Nanobody variants against a VapC family toxin

An aspartate, set just after a pair of leucines at the end of a helix, marked this site on an Actinomycetes VapC family toxin from a type II toxin-antitoxin system. Every structure and every effect on binding described here came from computation, with nothing measured experimentally.

Target: MTGLLLDTHVVLWLLDGSPRLGERARERITAGEVVFFSGASAWEMSIKANLGKLALPADLDEVIERSGLRDLPVTRRHALASGHTVLPHRDPFDAILVAQATAERLTLLTADEKLLSALPGAVDATR

Starting nanobody: QVQLQESGGGLVQAGGSLRLSCAASGTIYLPLIMGWYRQAPGKERELVASISVLGTTNYADSVKGRFTISRDNAKNTVYLQMNSLKPEDTAVYYCAVAFRVPGGGGERYYYWGQGTQVTVSS

Computed backbone of the complex, before any changes:
Amino acid sequence: MTGLLLDTHVVLWLLDGSPRLGERARERITAGEVVFFSGASAWEMSIKANLGKLALPADLDEVIERSGLRDLPVTRRHALASGHTVLPHRDPFDAILVAQATAERLTLLTADEKLLSALPGAVDATR
Amino acid sequence: QVQLQESGGGLVQAGGSLRLSCAASGTIYLPLIMGWYRQAPGKERELVASISVLGTTNYADSVKGRFTISRDNAKNTVYLQMNSLKPEDTAVYYCAVAFRVPGGGGERYYYWGQGTQVTVSS
Repeated sequence: MTGLLLDTHVVLWLLDGSPRLGERARERITAGEVVFFSGASAWEMSIKANLGKLALPADLDEVIERSGLRDLPVTRRHALASGHTVLPHRDPFDAILVAQATAERLTLLTADEKLLSALPGAVDATR
Repeated sequence: QVQLQESGGGLVQAGGSLRLSCAASGTIYLPLIMGWYRQAPGKERELVASISVLGTTNYADSVKGRFTISRDNAKNTVYLQMNSLKPEDTAVYYCAVAFRVPGGGGERYYYWGQGTQVTVSS
């Protein structure tokens, strides 16, 4: 499967029109590949919103779907594979995203330098 | 095909107010960014205000505090409330929208309205 998986911050930057999202990353996101939004990112966003760290629209699910992003559910296979991920910061959401990108043969777009260093196929979202 | 329907322009005295509207139709997708640009004769088109699908706004310095952008995602519509209008605000105002559509490419703002004239008399 050819496609892009956006990490949680990249999804937010895309939806906000943030200049933090690099021009080449933006062009790639709009070029025609399928772009996935993970259930792990939805979960992380829900947690941050509950903690008051993120303001989300009341109808986020519809906003994501109508923004042209494809749903990527977290499966048992993804969850079990995420336990084998060697990440410097051991963020469980990042571990799931890496496991999903690997299992589904997707290109992960991220700005996290540790993920970019650890996962050769990942693409820098700031460029 | 995406179509933009602009309304609300016209002639107004300095200090007055106008409200511009722009509705996007012909698509199931929400614009990620909706905005208003303006172009006065002999000048380049400039951003006036923009609003993201998450509600984040951006304003030109010349309109901050006087103009308010908002959007209604259910109606696929963006509004520009223009208060305390000045003769310098006289321009053609263009609605612009950008989508993320599977298979789509190109410029950040894919679609432009035909423009609506705003004239502020002294």

Residues were numbered sequentially along each chain, without an antibody numbering scheme. In the starting model, the binder's CDR2 lay against that aspartate, target D16, and neighbouring L15. CDR1 met the target helix carrying V63 and R66, while CDR3 reached target I29 and V35. Each variant was compared with the parent sequence, the best design up to that point.

1. V53W replaced a CDR2 valine that rested against target L15 and V63. Predicted affinity decreased sharply, and the parent sequence was kept. No reliable bound arrangement emerged, probably because the indole was too large for the space beside these residues.

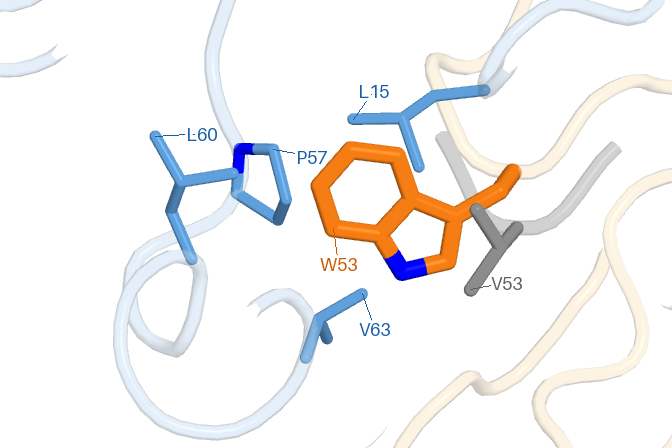
V53W near target L15, P57, L60 and V63, with the old side chain gray, the new one orange and target residues blue. Dashes in these pictures mark polar contacts in a single prediction; the text goes by what most predictions agree on, which may be fewer bonds.

2. L54M changed the next CDR2 residue, which contacted target L15, D16 and P57. The modelled interaction was essentially unchanged, and leucine stayed. Methionine kept those contacts and also reached target L60, suggesting that another flexible, nonpolar side chain could serve here without adding much.

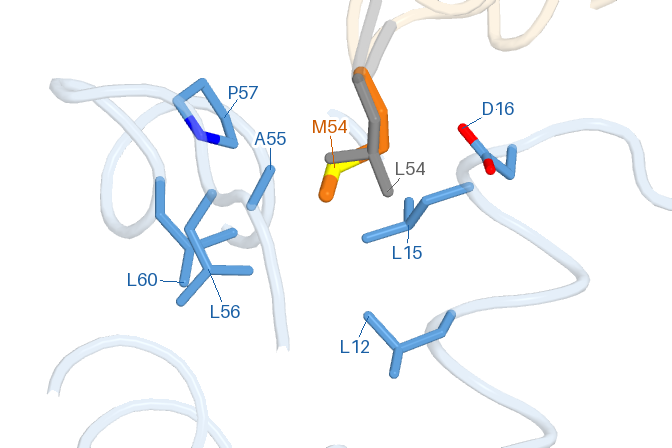
L54M among target L15, D16, P57 and L60.

3. L54Q put an amide in place of the same leucine, against target L15, D16 and P57. This was predicted to impair binding severely and was not kept. The variant could not be placed with confidence. Since glutamine and methionine are similar in length, polarity was the likelier problem.

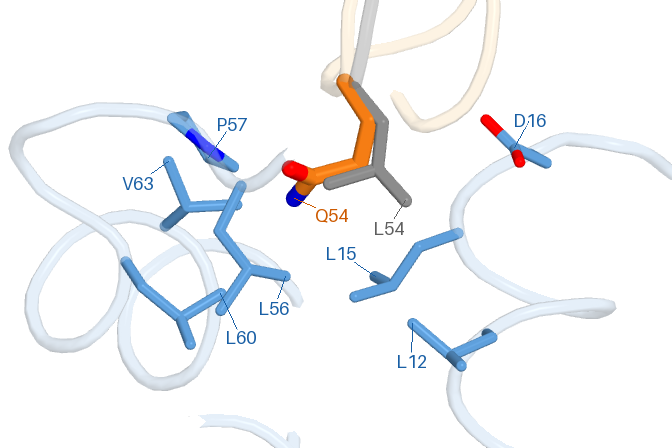
L54Q laid onto the parent's pose, near target L15, D16 and P57.

4. V101G and Y109N together changed CDR3 residues that had no consistent contact with the target. Predicted affinity increased, and this variant became the parent sequence. Both new residues only grazed target T30. Elsewhere, binder T56 gained packing against target D16 and binder R100 against target I29, while binder P102 left target G68. Smaller side chains and glycine's flexibility may have let the loop settle differently, but neither substitution could be credited alone.

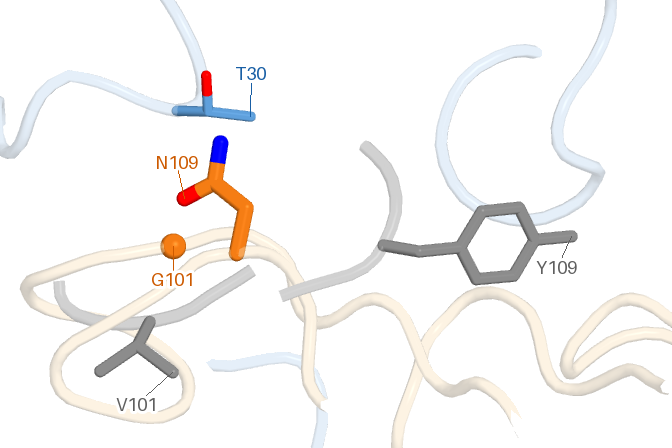
V101G and Y109N near target T30, with the old binder laid onto the new pose.

5. P102S replaced a CDR3 proline that now only brushed target T30 and G32. The variant was predicted to bind about as well as its parent and was not adopted. The serine's backbone hydrogen-bonded to target R26. Binder L32 gained target L15, and framework N73 and N76 bonded to target R66, which binder Y29 no longer packed against. These changes apparently brought no net benefit.

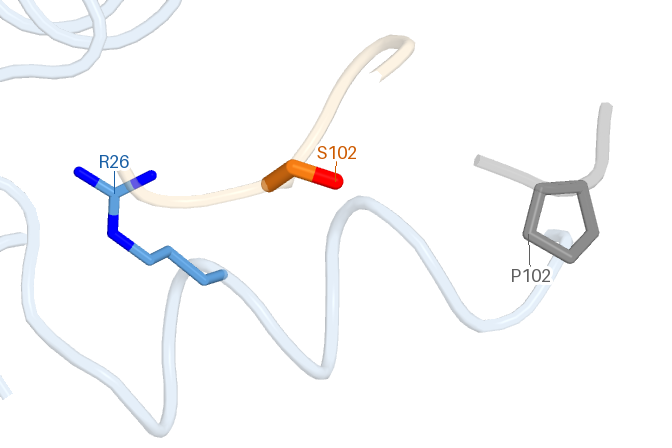
P102S near target R26, with the old binder laid onto the new pose.

6. S52L altered the CDR2 serine that hydrogen-bonded to target D16 and sat close against it. The modelled interaction became far weaker, so serine stayed. No dependable complex was obtained. Leucine lacks a hydroxyl and would probably have crowded the aspartate.

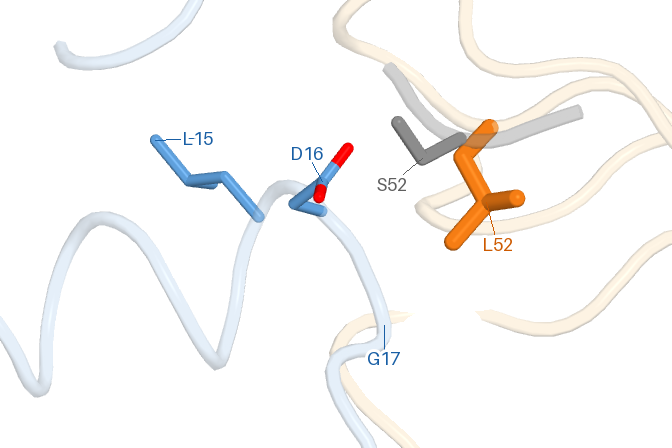
S52L beside target L15, D16 and G17.

7. L54N introduced a shorter amide where leucine touched target L15, D16 and P57. Predicted affinity fell steeply, and the substitution was dropped. As with glutamine, the binding geometry was left uncertain. Asparagine is close to leucine in shape, which strengthened the inference that this position needed a nonpolar side chain.

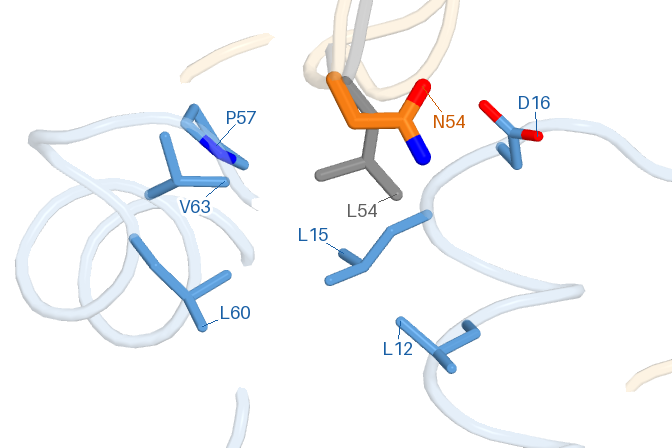
L54N laid onto the parent's pose, near target L15, D16, P57 and V63.

8. Y29S removed a CDR1 ring that lay against target R66 and G68. This was predicted to weaken binding, and tyrosine was retained. Serine scarcely reached R66, and binder L32 lost target S67. New hydrogen bonds from binder N73 and N76 to R66 apparently did not make up for the surface the ring had covered.

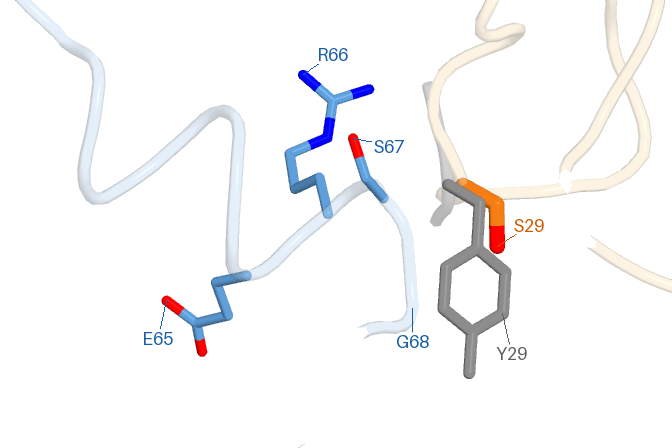
Y29S near target R66, S67 and G68.

9. R100V replaced a CDR3 arginine that hydrogen-bonded to the backbone of target I29 and packed against I29 and V35. The modelled interaction got stronger, and the variant became the new parent sequence. Valine nestled among target L14, I29, V35 and L69, a hydrophobic cluster that probably suited it better than a long, charged side chain. Binder L32 gained target L15, binder L54 gained target V63, and binder S52 bonded to the backbone of target D16. CDR1 gave up some contacts with target R66 and V63.

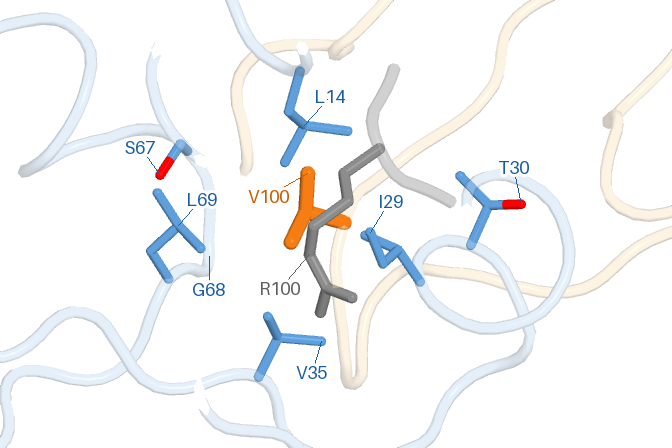
R100V among target L14, I29, V35 and L69.

10. V100R and G104R changed the valine in the target's L14, I29, V35 and L69 cluster and a CDR3 glycine lightly touching target T30, A31 and G32. The pair was predicted to impair binding greatly and was discarded. The nanobody shifted, with R100 bonding to the backbone of target I29 but losing the hydrophobic packing, and R104 just reaching target V34. Losing valine probably mattered, given variant 9, though G104R may have contributed.

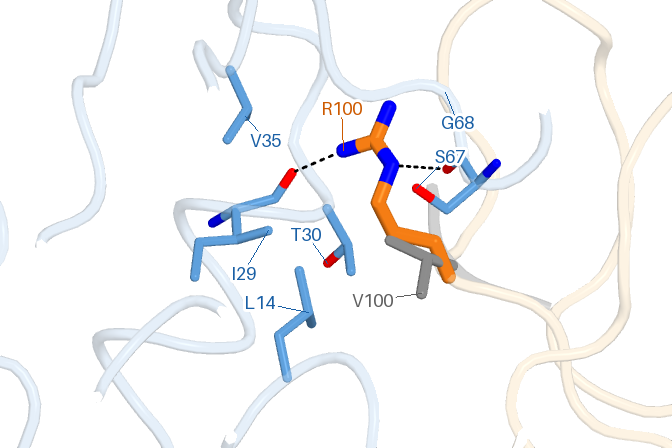
V100R near target L14, I29 and V35, with the old binder laid onto the new pose.

11. P102Y and N109S were made together. In the current parent, the proline rested on target V34, while the asparagine hydrogen-bonded to target T30 and the E27 backbone and packed against T30 and A31. Predicted affinity decreased, and neither was kept. Tyrosine only skimmed target G32, and serine held T30 but lost E27 and A31. Backbone bonds from binder G101 to target G32 and binder G105 to target T30 also disappeared. Either substitution could have unsettled the loop.

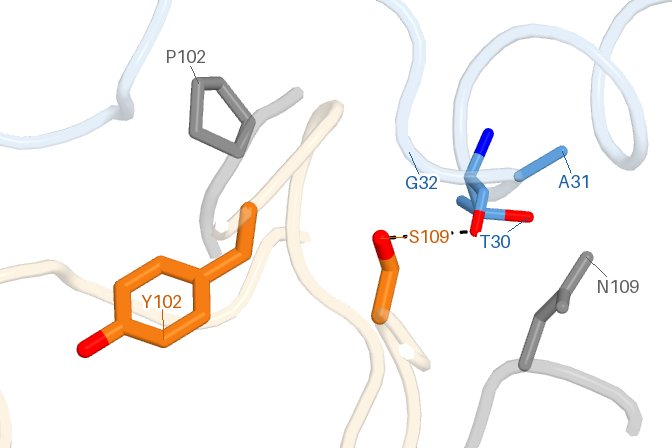
P102Y and N109S near target T30, A31 and G32, with the old binder laid onto the new pose.

12. L30K changed a CDR1 leucine that lay against target R66 and shared a backbone hydrogen bond with it. The modelled interaction weakened, leaving the parent sequence in place. Lysine preserved both contacts, although binder N73 lost its backbone bond to R66. The contacts explained little, but a positive charge beside the arginine may have been unfavourable.

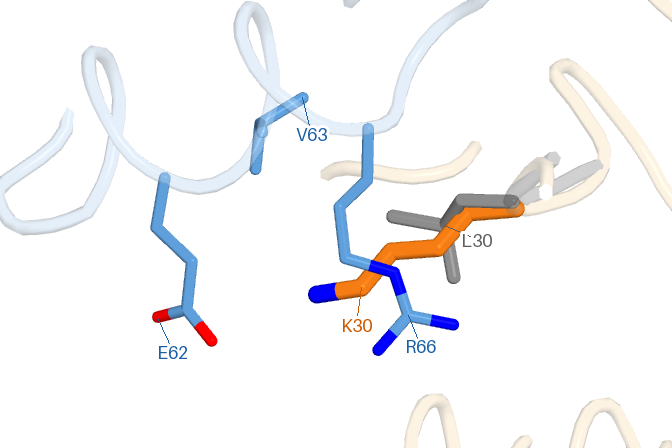
L30K near target E62, V63 and R66.

13. G101V and N109Y restored the starting residues at these positions. The glycine now made backbone bonds with target I29 and G32, and the asparagine engaged target E27, T30 and A31. A large drop in predicted affinity followed, and the reversal was rejected. Neither restored residue kept steady contact with the target, and binder V100 lost target L69. The larger pair probably prevented CDR3 from lying close along the target backbone.

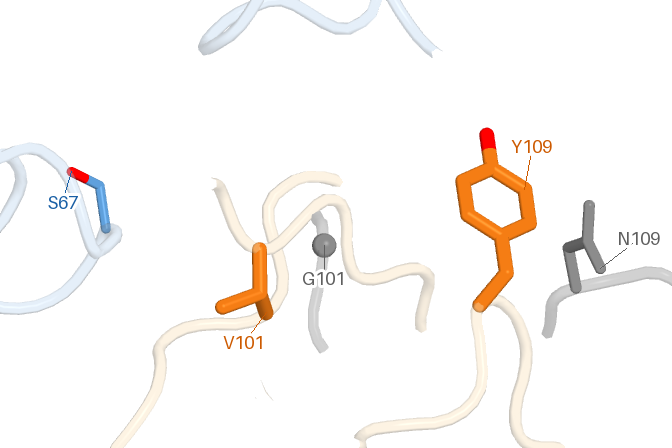
G101V and N109Y with target S67, the old binder laid onto the new pose.

14. N109Q lengthened by one methylene the amide that bonded to target E27 and T30 and touched A31. This was predicted to weaken binding, so asparagine remained. Glutamine still bonded to the E27 backbone and packed against E27 and T30, but lost the T30 hydrogen bond. Binder G101 and G105 also lost their backbone bonds to target G32 and T30, respectively. Asparagine's particular reach seemed to help hold the loop in position.

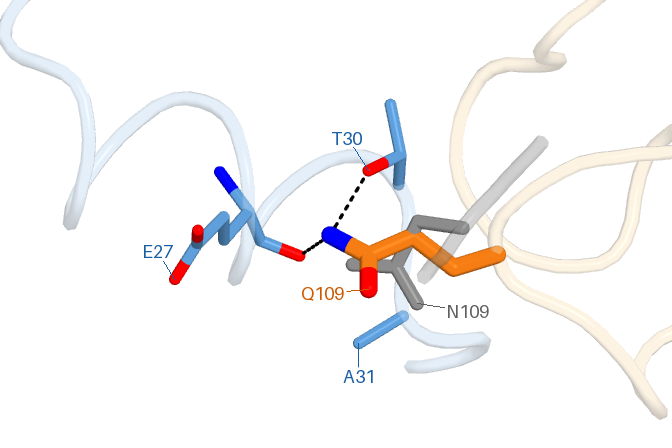
N109Q beside target E27, T30 and A31.

15. G101S and N109R replaced the glycine bonded to target I29 and G32 and the asparagine bonded to target E27 and T30. The modelled interaction got much weaker, and the parent sequence stood. Serine touched G32 and arginine touched T30, but the hydrogen bonds at both positions were gone. Binder V100, P102 and G105 also lost contacts. The added bulk probably disturbed the loop's fit, though the two effects could not be separated.

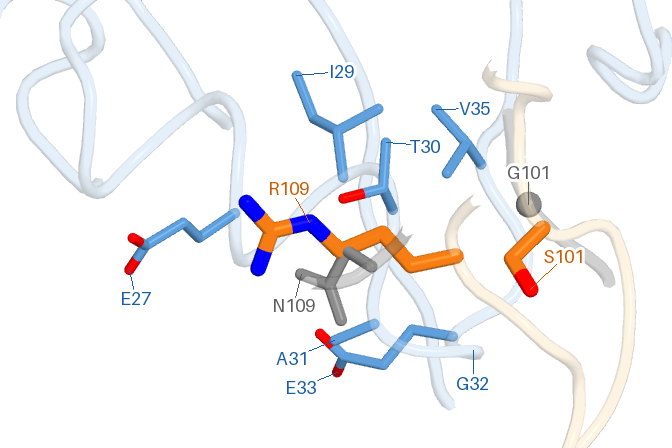
G101S and N109R near target E27, I29, T30 and G32.

16. V100I added a carbon to the valine seated among target L14, I29, V35 and L69. Predicted affinity decreased, and valine was kept. Isoleucine retained L14, V35 and L69 but lost I29, and binder G101 and G105 lost their backbone bonds to the target. Even this small enlargement may have held the loop off the surface.

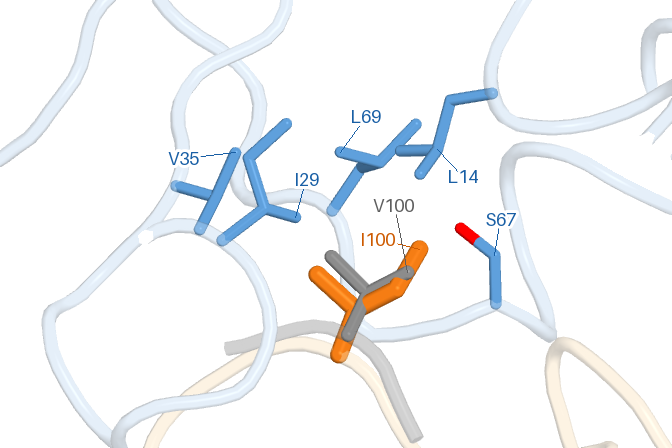
V100I among target L14, I29, V35 and L69.

17. S52T and V53T changed the serine bonded to the backbone of target L15 and D16 and the valine against target L15 and V63. Together they were predicted to impair binding and were not carried forward. T52 touched D16 without those hydrogen bonds, T53 made only faint contact with L15 and V63, and binder L32 lost L15. Crowding at 52, added polarity at 53, or both could have been responsible.

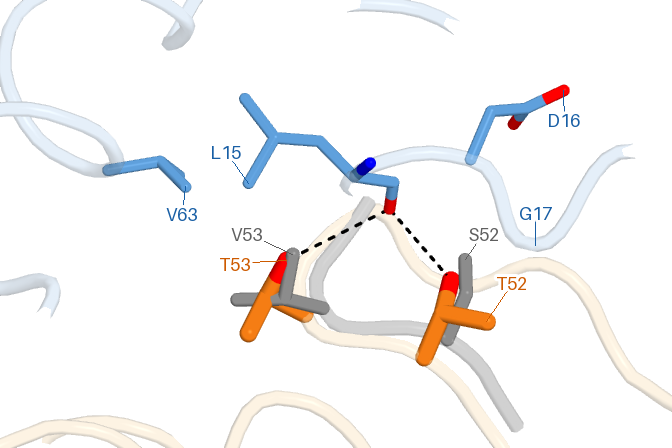
S52T and V53T near target L15, D16 and V63.

Variant 9 was the best design overall, carrying R100V, V101G and Y109N. It was predicted to bind far more strongly than the starting nanobody, and its interface was modelled with confidence.

Final nanobody: QVQLQESGGGLVQAGGSLRLSCAASGTIYLPLIMGWYRQAPGKERELVASISVLGTTNYADSVKGRFTISRDNAKNTVYLQMNSLKPEDTAVYYCAVAFVGPGGGGERNYYWGQGTQVTVSS

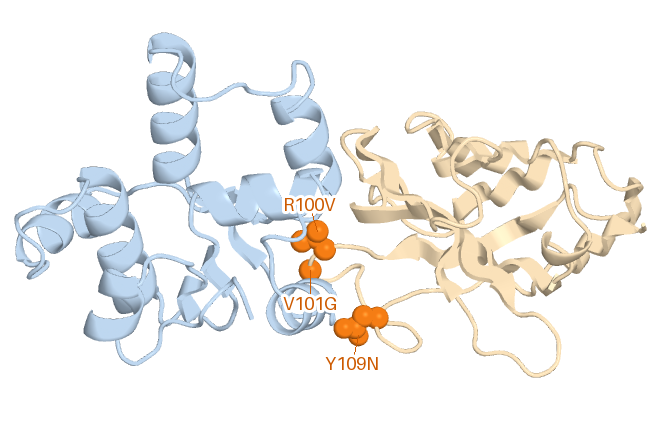
The final complex, with the target pale blue, the binder pale orange and side chains that differ from the start as orange spheres.

Against this target, the predictions favoured closely fitting nonpolar side chains, supported by hydrogen bonds to the target backbone. In CDR3, they favoured valine at 100 for the target's L14, I29, V35 and L69 cluster, over either arginine or isoleucine. Asparagine at 109 suited target E27 and T30, where even glutamine fell short. Glycine at 101 allowed backbone pairing with target I29 and G32, although it was never varied alone.

In CDR2, the models preferred a small serine at 52 beside target D16, valine at 53 against target L15 and V63, and leucine or methionine at 54 beside target L15 and P57. In CDR1, tyrosine at 29 and leucine at 30 suited the stretch from target R66 to G68. The predictions argued against bulk at 52 or 53, amides at 54, serine at 29, lysine at 30, and CDR3 substitutions that broke the loop's hydrogen bonds to the target backbone.